User: The target is a tetratricopeptide repeat-domain-containing protein from Armillaria.

Target sequence: MENIIINEQFRMAFYFNGDWQRAEYMQYKVLETYKDKFEKNHPKILDALSYLASIYWNQGRWKEAEELQLQVLELRNKVLGEEHPDTLTAMANLTCTYQNQGRWKEAEEVGTASLGIAEQSVRRRTS

Starting minibinder: DEEEELEELVEAMKGYKKYYLDTMKQHIKLLKSPKGSPKLKKLIKLAMKAEYIKFVKFMEDAIEKMEELLEELE

Structure prediction before any mutation:
Amino acid sequence: MENIIINEQFRMAFYFNGDWQRAEYMQYKVLETYKDKFEKNHPKILDALSYLASIYWNQGRWKEAEELQLQVLELRNKVLGEEHPDTLTAMANLTCTYQNQGRWKEAEEVGTASLGIAEQSVRRRTS
Amino acid sequence: DEEEELEELVEAMKGYKKYYLDTMKQHIKLLKSPKGSPKLKKLIKLAMKAEYIKFVKFMEDAIEKMEELLEELE
């Protein structure tokens, strides 16, 4: 655990300085350690994948960021549910990635999926 | 040692602040766009609240770690 904390601190320091290559390296070290210690869908692993996607995003590596963001969204949705705050942030992050690529149709599809279910529940309750 | 760890922690806090502010700027950009549907914008507002809560938690955890390191300097 102490190695993990130090690696996370270095990742964020390199993130602040825009040293995306070193931030990426440190984030992979965090991921490797977490995968040895935690289950595949553990929140810490999903958070670590989300940080890696942000690093790719800052490098302009949109496809790599999208792949990780889809993985994070899918797993958080399965484990935590569509309306969980962490799932919502994953949906928003993927939406922003699509928006930056001009892919508004995909942004709308991702960004409105869970709200459609919530609206359905409200309609049934008022009927 | 502890002094180096404190310095690294401060740098990590700066990094998370940048991450948070950059995320909020992207969400605001989407909210201002005429292309985003009302449903999409509702999601973004909920996500902004969730990110704020996570930011506060990160800073609280960082302060707790800082207190531990300061105690070790004694």
């Amino acid at each position: 655990m102490e190695n993990i904390i130090i690696n996370e601190q270095f990742r964020m320091a390199f993130y602040f300085n825009g040293d995306w290559q070193r931030a990426e390296y440190m984030q992979y070290k965090v991921l490797e350690t977490y995968k040895d210690k935690f289950e595949k869908n553990h929140p810490k692993i999903l958070d670590a994948l989300s940080y890696l996607a942000s690093i790719y995003w800052n490098q302009g590596r949109w496809k790599e960021a999208e792949e990780l963001q889809l993985q994070v969204l899918e797993l958080r949705n399965k484990v935590l549910g569509e309306e969980h705050p962490d799932t919502l942030t994953a949906m928003a992050n993927l939406t922003c990635t699509y928006q930056n690529q001009g892919r508004w149709k995909e942004a709308e599809e991702v960004g409105t999926a869970s709200l459609g279910i919530a609206e359905q529940s409200v309609r049934r309750r008022t009927s | 040692d502890e002094e180096e760890e404190l310095e690294e922690l401060v740098e990590a806090m700066k990094g998370y602040k940048k991450y948070y502010l950059d995320t909020m700027k992207q969400h605001i950009k989407l909210l201002k766009s005429p292309k985003g549907s009302p449903k999409l914008k509702k999601l973004i507002k909920l996500a902004m609240k969730a990110e704020y809560i996570k930011f506060v938690k990160f800073m609280e955890d960082a302060i707790e770690k800082m207190e531990e390191l300061l105690e070790e300097l004694e």

Model: All the structures and outcomes discussed here come from computational predictions, and none from experiment.

User: The first trial is E8->D, in the binder's first helix. What happens?

Model: Predicted binding is about the same, so the starting sequence remains the working design. E8 rests against the target's F10, while the shorter aspartate finds no lasting partner, which suggests that contact contributes little.

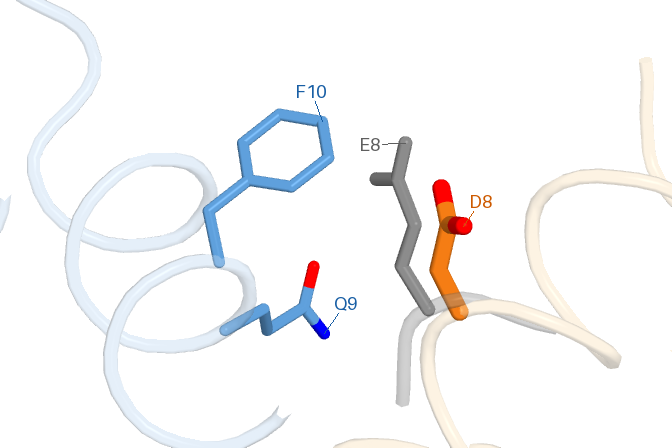
E8->D beside target Q9 and F10, with the old side chain gray, the new one orange and target residues blue. Throughout, dashed lines are the polar contacts of just the one model drawn; the description keeps to bonds found in a majority of the models.

User: What about A12->I, Q26->Y and L43->Q together?

Model: This variant is expected to be a much weaker binder and is dropped. Originally, A12 meets target Q9, Q26 meets W57 and C96, and L43, in the second helix, meets L88 and M91. Afterward, the binder has no reliable placement. Added bulk or a polar group in a hydrophobic patch could be responsible, but the effects cannot be separated.

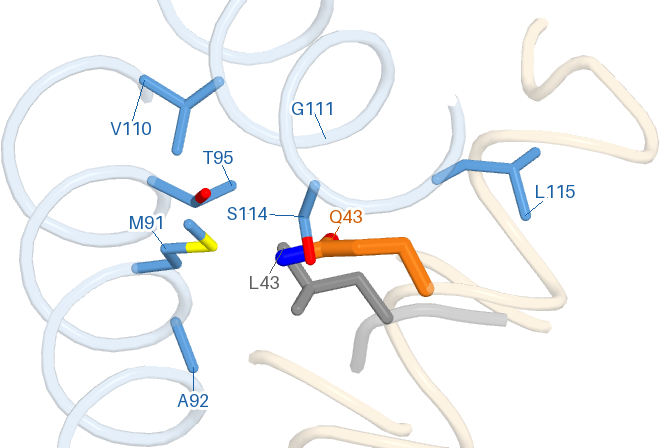
L43->Q among target residues including M91, A92, T95 and L115.

User: And E11->A, in the first helix?

Model: Expected binding hardly moves, and E11 stays. The glutamate only grazes target M12, A13 and F16, whereas alanine settles against A13. The charge seems dispensable here.

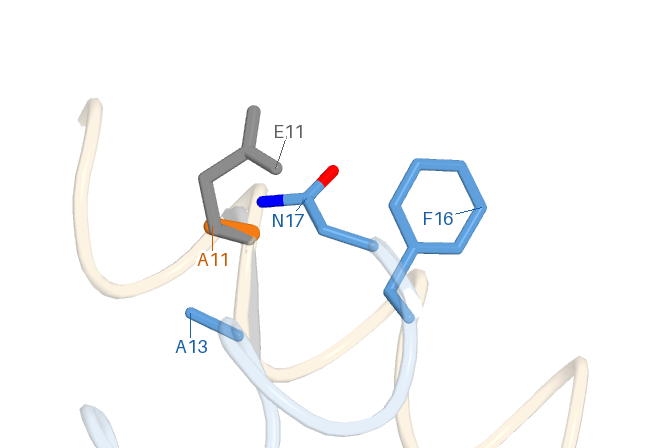
E11->A near target A13, F16 and N17.

User: How does L30->M fare?

Model: It is predicted to bind about as well, so the working design keeps leucine. L30, in the first helix, lies against target Q99, and the flexible methionine also reaches T95, C96 and W104. Touching more of the target does not necessarily help.

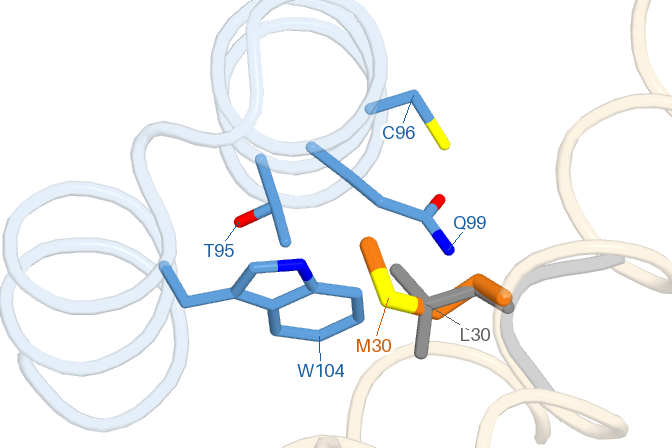
L30->M with target T95, C96, Q99 and W104.

User: What does Q26->L do?

Model: A weaker binder is expected, and the substitution is rejected. Glutamine lies against target W57 and C96, but leucine only brushes C96. The binder's loop suffers too: S33 and K35 leave target W104, and S37 loses its backbone hydrogen bond to E108. Position 26 may need more reach or polarity than leucine offers.

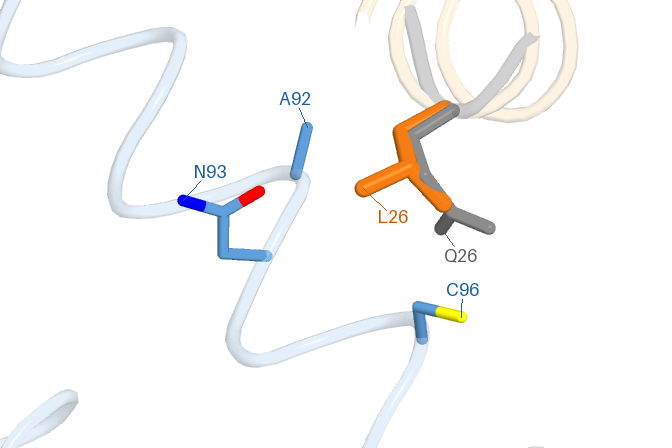
Q26->L near target A92, N93 and C96, with the old binder laid onto the new pose.

User: What about K29->T, in the same helix?

Model: The prediction is essentially unchanged, and K29 remains. Lysine skims target Q99 and N100, and threonine skims only Q99, consistent with a peripheral position.

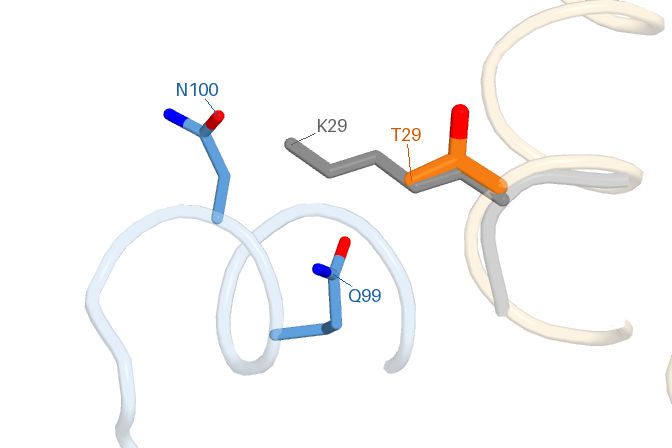
K29->T beside target Q99 and N100.

User: And I44->H, in the second helix?

Model: This is expected to be a stronger binder, and it becomes the working design. Histidine keeps isoleucine's contact with target A92 and adds a hydrogen bond to T95, while binder L43 now reaches A92 as well. The ring probably suits this spot because it can both cover a small side chain and pair with a neighboring hydroxyl.

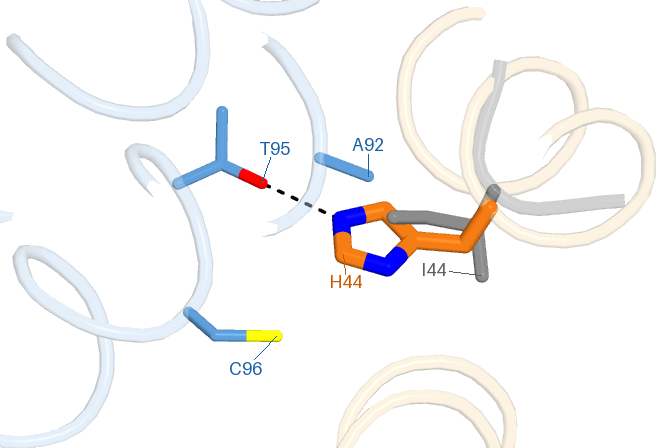
I44->H with target A92, T95 and C96.

User: What does E8->D do with H44 in place?

Model: Again there is no appreciable change in predicted binding, so E8 stays. Either acid makes only glancing contact with target Q9, giving little to choose between them.

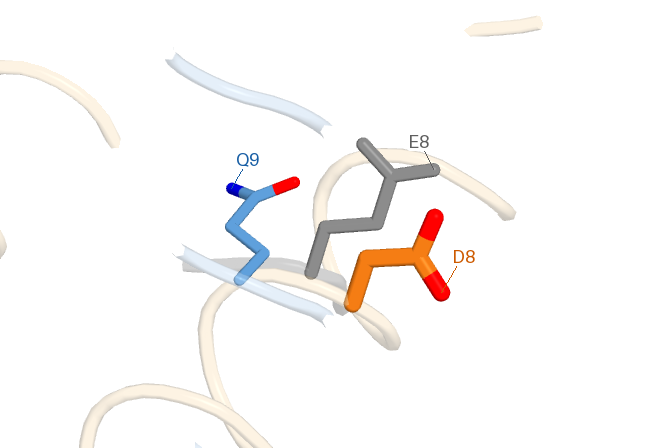
E8->D beside target Q9.

User: How about Q26->R?

Model: Arginine is expected to make a stronger binder and joins H44 in the working design. Both side chains lie against target W57, so the contacts alone do not explain the gain. Arginine is long and polar like glutamine, and its positive charge can interact favorably with an aromatic ring, which could explain why it succeeds where leucine does not.

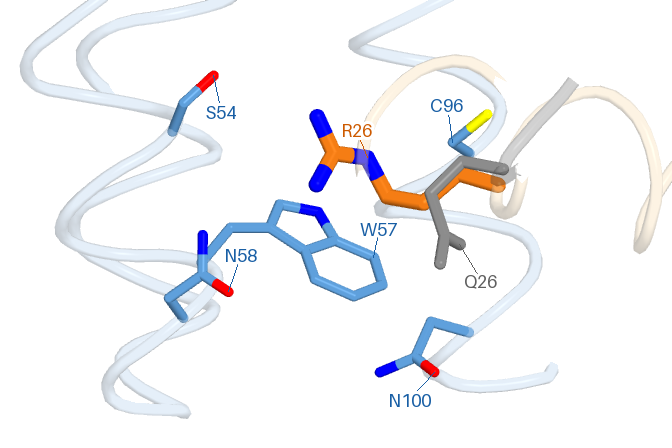
Q26->R with target S54, W57, N58, C96 and N100.

User: What comes of combining E4->K, Y16->N and K54->L?

Model: Expected binding is far weaker, and none is kept. In the working design's first helix, E4 has no regular partner and Y16 touches target A13. In the second, K54 forms salt bridges with target D47 and D86, despite the like charge of nearby R76. The variant cannot be placed with confidence. Losing those bridges or the aromatic ring is a plausible cause, though neither is tested alone.

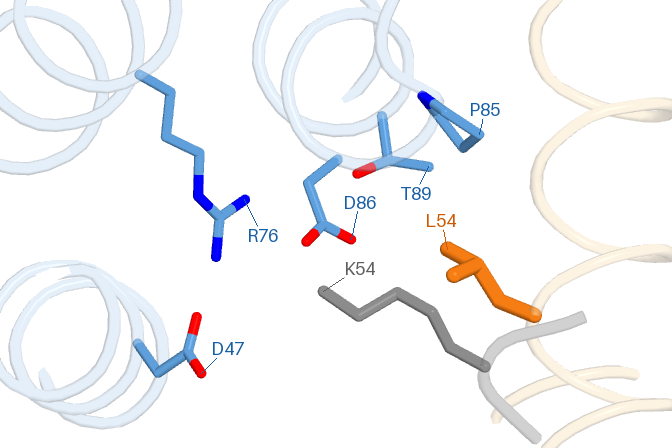
K54->L near target D47, R76, P85, D86 and T89.

User: And L43->I?

Model: It is expected to be a weaker binder, so leucine stays. L43 nestles among target L88, M91, A92, G111 and L115, while isoleucine retains only M91 and G111. The two are equally large and similarly hydrophobic, so shape is the likely issue: isoleucine branches closer to the backbone and seems to fill this pocket less well.

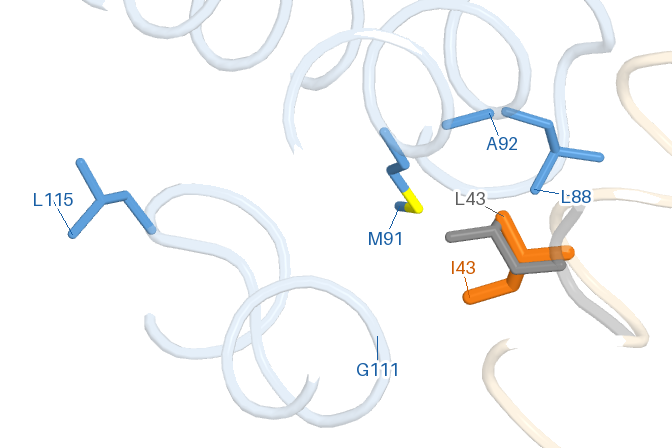
L43->I among target L88, M91, A92, G111 and L115.

User: What about Y19->R, D22->E and L30->R, all in the first helix?

Model: The prediction is for a much weaker binder, and the set is discarded. Beforehand, Y19 sits against target F16, Y51 and S54, D22 grazes F16 and N58, and L30 meets Q99 and W104. The variant adopts a different pose in which none of the new residues holds a contact. Putting charges against aromatic-rich patches may disrupt the fit, but no single substitution can be blamed.

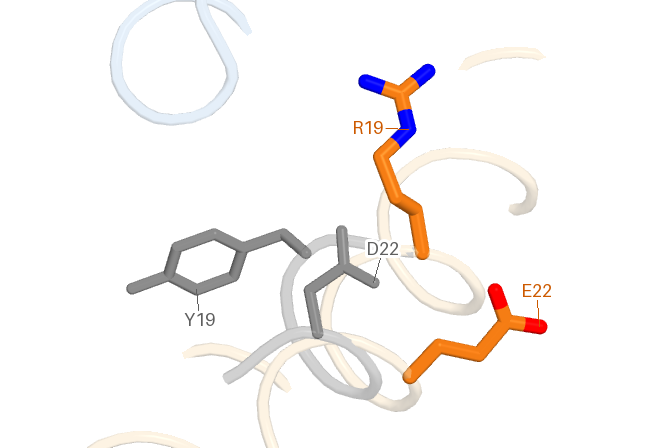
Y19->R and D22->E, with the old binder laid onto the new pose and no target residue close enough to draw.

User: And E8->L, T23->L and H27->Y, in that same helix?

Model: Together they are expected to give a stronger binder, and all three enter the working design. E8 touches target F14 at this stage, whereas L8 lies against I6, Q9 and F10, a largely hydrophobic patch. Position 23 only skims target N93 either way. Y27 keeps histidine's contact with A92, extends to N93 and C96, and hydrogen-bonds to N93.

Elsewhere, binder E11 gains contact with target A13 and D22 hydrogen-bonds to Y15, while K39 leaves L115 and K54 loses its bridge to D47. L8 and Y27 look like the useful substitutions, but the credit belongs to the group.

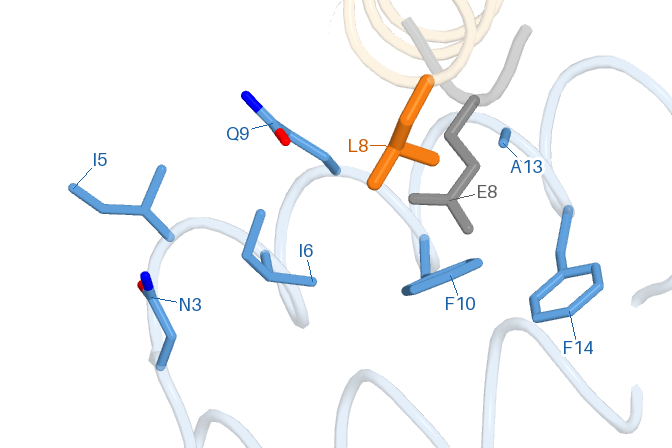
E8->L among target residues including I6, Q9, F10 and F14.

User: How does K42->M do, in the second helix?

Model: Predicted binding holds level, and K42 is retained. Neither side chain engages the target consistently. Binder D22 comes to rest on target Y15 and K54 regains D47, while Y19 loses M12, with no evident net benefit.

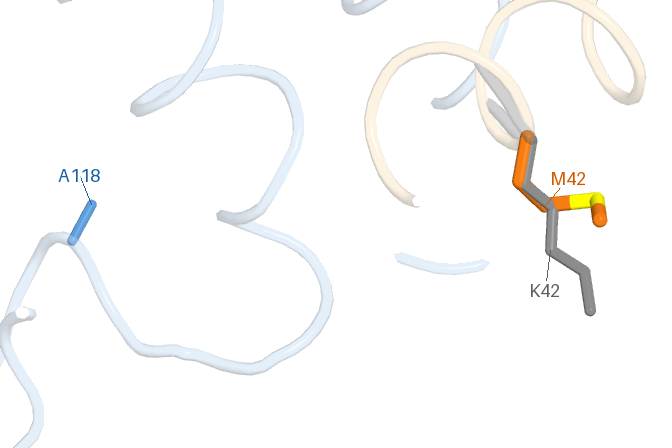
K42->M near target A118.

User: What about K14->L, in the first helix?

Model: A comparable binder is expected, so K14 stays. Both residues lie against target F16, suggesting that lysine's carbon chain already supplies what the ring needs. Here too, binder K54 regains target D47 and Y19 loses M12.

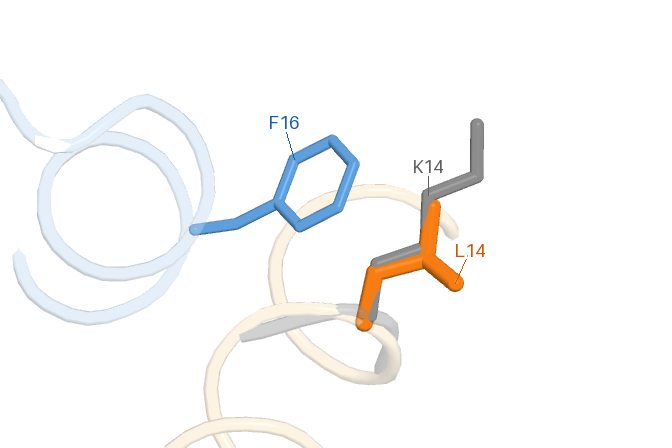
K14->L beside target F16.

User: And Y27->P?

Model: This is expected to be a far weaker binder and is rejected. Y27 covers target A92, N93 and C96 and hydrogen-bonds to N93, but with proline no dependable binding pose emerges. Proline removes the ring and hydroxyl and lacks the backbone NH a helix relies on, so it probably harms both the interface and the first helix.

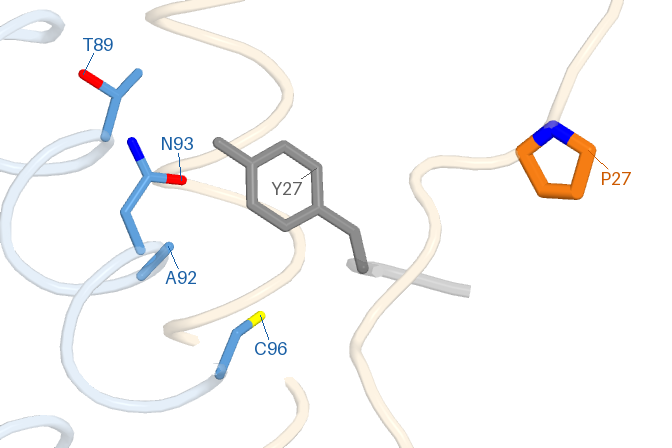
Y27->P near target T89, A92, N93 and C96, with the variant laid onto the earlier design's pose.

User: What happens with E5->R, K65->Q and E67->A?

Model: Expected binding is about equal, leaving the working design as it is. None of the original residues has a lasting target contact. In the first helix, R5 forms a salt bridge with target E2 and touches I6. In the second, Q65 hydrogen-bonds to target Q9, while A67 makes no regular contact. The new polar interactions may be too exposed to water to add much.

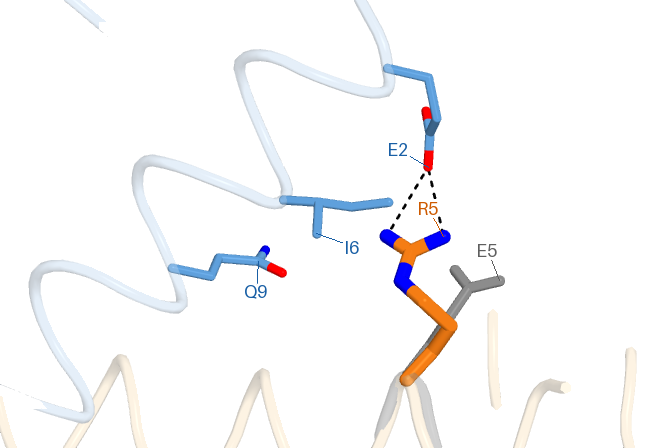
E5->R with target E2, I6 and Q9.

User: Which design is best overall?

Model: It carries E8->L, T23->L, Q26->R, H27->Y and I44->H. It is expected to be a much stronger binder than the starting design, and its interface is predicted with confidence.

Final sequence: DEEEELELLVEAMKGYKKYYLDLMKRYIKLLKSPKGSPKLKKLHKLAMKAEYIKFVKFMEDAIEKMEELLEELE

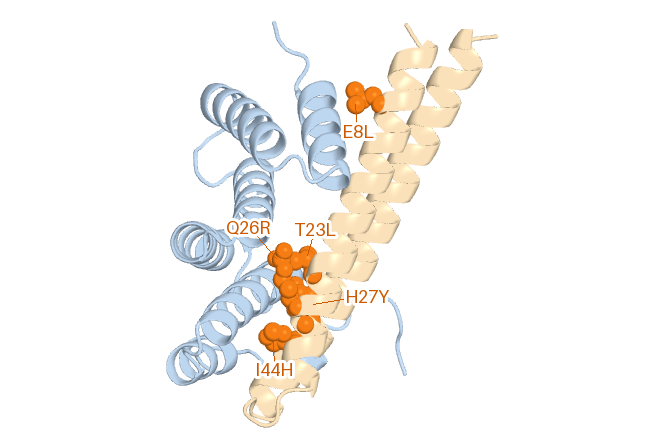
The whole final complex, with the target pale blue, the binder pale orange and side chains that differ from the start shown as orange spheres.

User: What does this target want from a binder?

Model: The predictions favor hydrophobic packing along both binder helices, supported by well-placed polar groups. In the first helix, L8 covers target I6 and F10, while Y16 and Y19 meet the surface around M12 and Y51. Position 26 favors a long polar side chain: in the final model, arginine lies against target W57 and C96 and hydrogen-bonds to S54. Y27 offers a ring and a hydrogen bond to target N93, and position 30 accepts leucine or methionine near Q99.

The binder's loop holds target W104 through S33 and K35, and E108 through S37. In the second helix, position 43 favors leucine for the pocket around target L88 and M91, position 44 favors histidine beside T95, and K54 pairs with D86. The support for L8, Y16, Y19 and K54 comes only from contacts and combined substitutions, and that for the loop from contacts alone.

The predictions argue against leucine at 26, proline at 27 and isoleucine at 43. With less certainty, they also discourage bulk at 12, glutamine at 43, arginine at 19 or 30, and giving up Y16 or K54. The substitutions tried at binder positions 5, 11, 14, 29, 42, 65 and 67 make little predicted difference, even when they add contacts.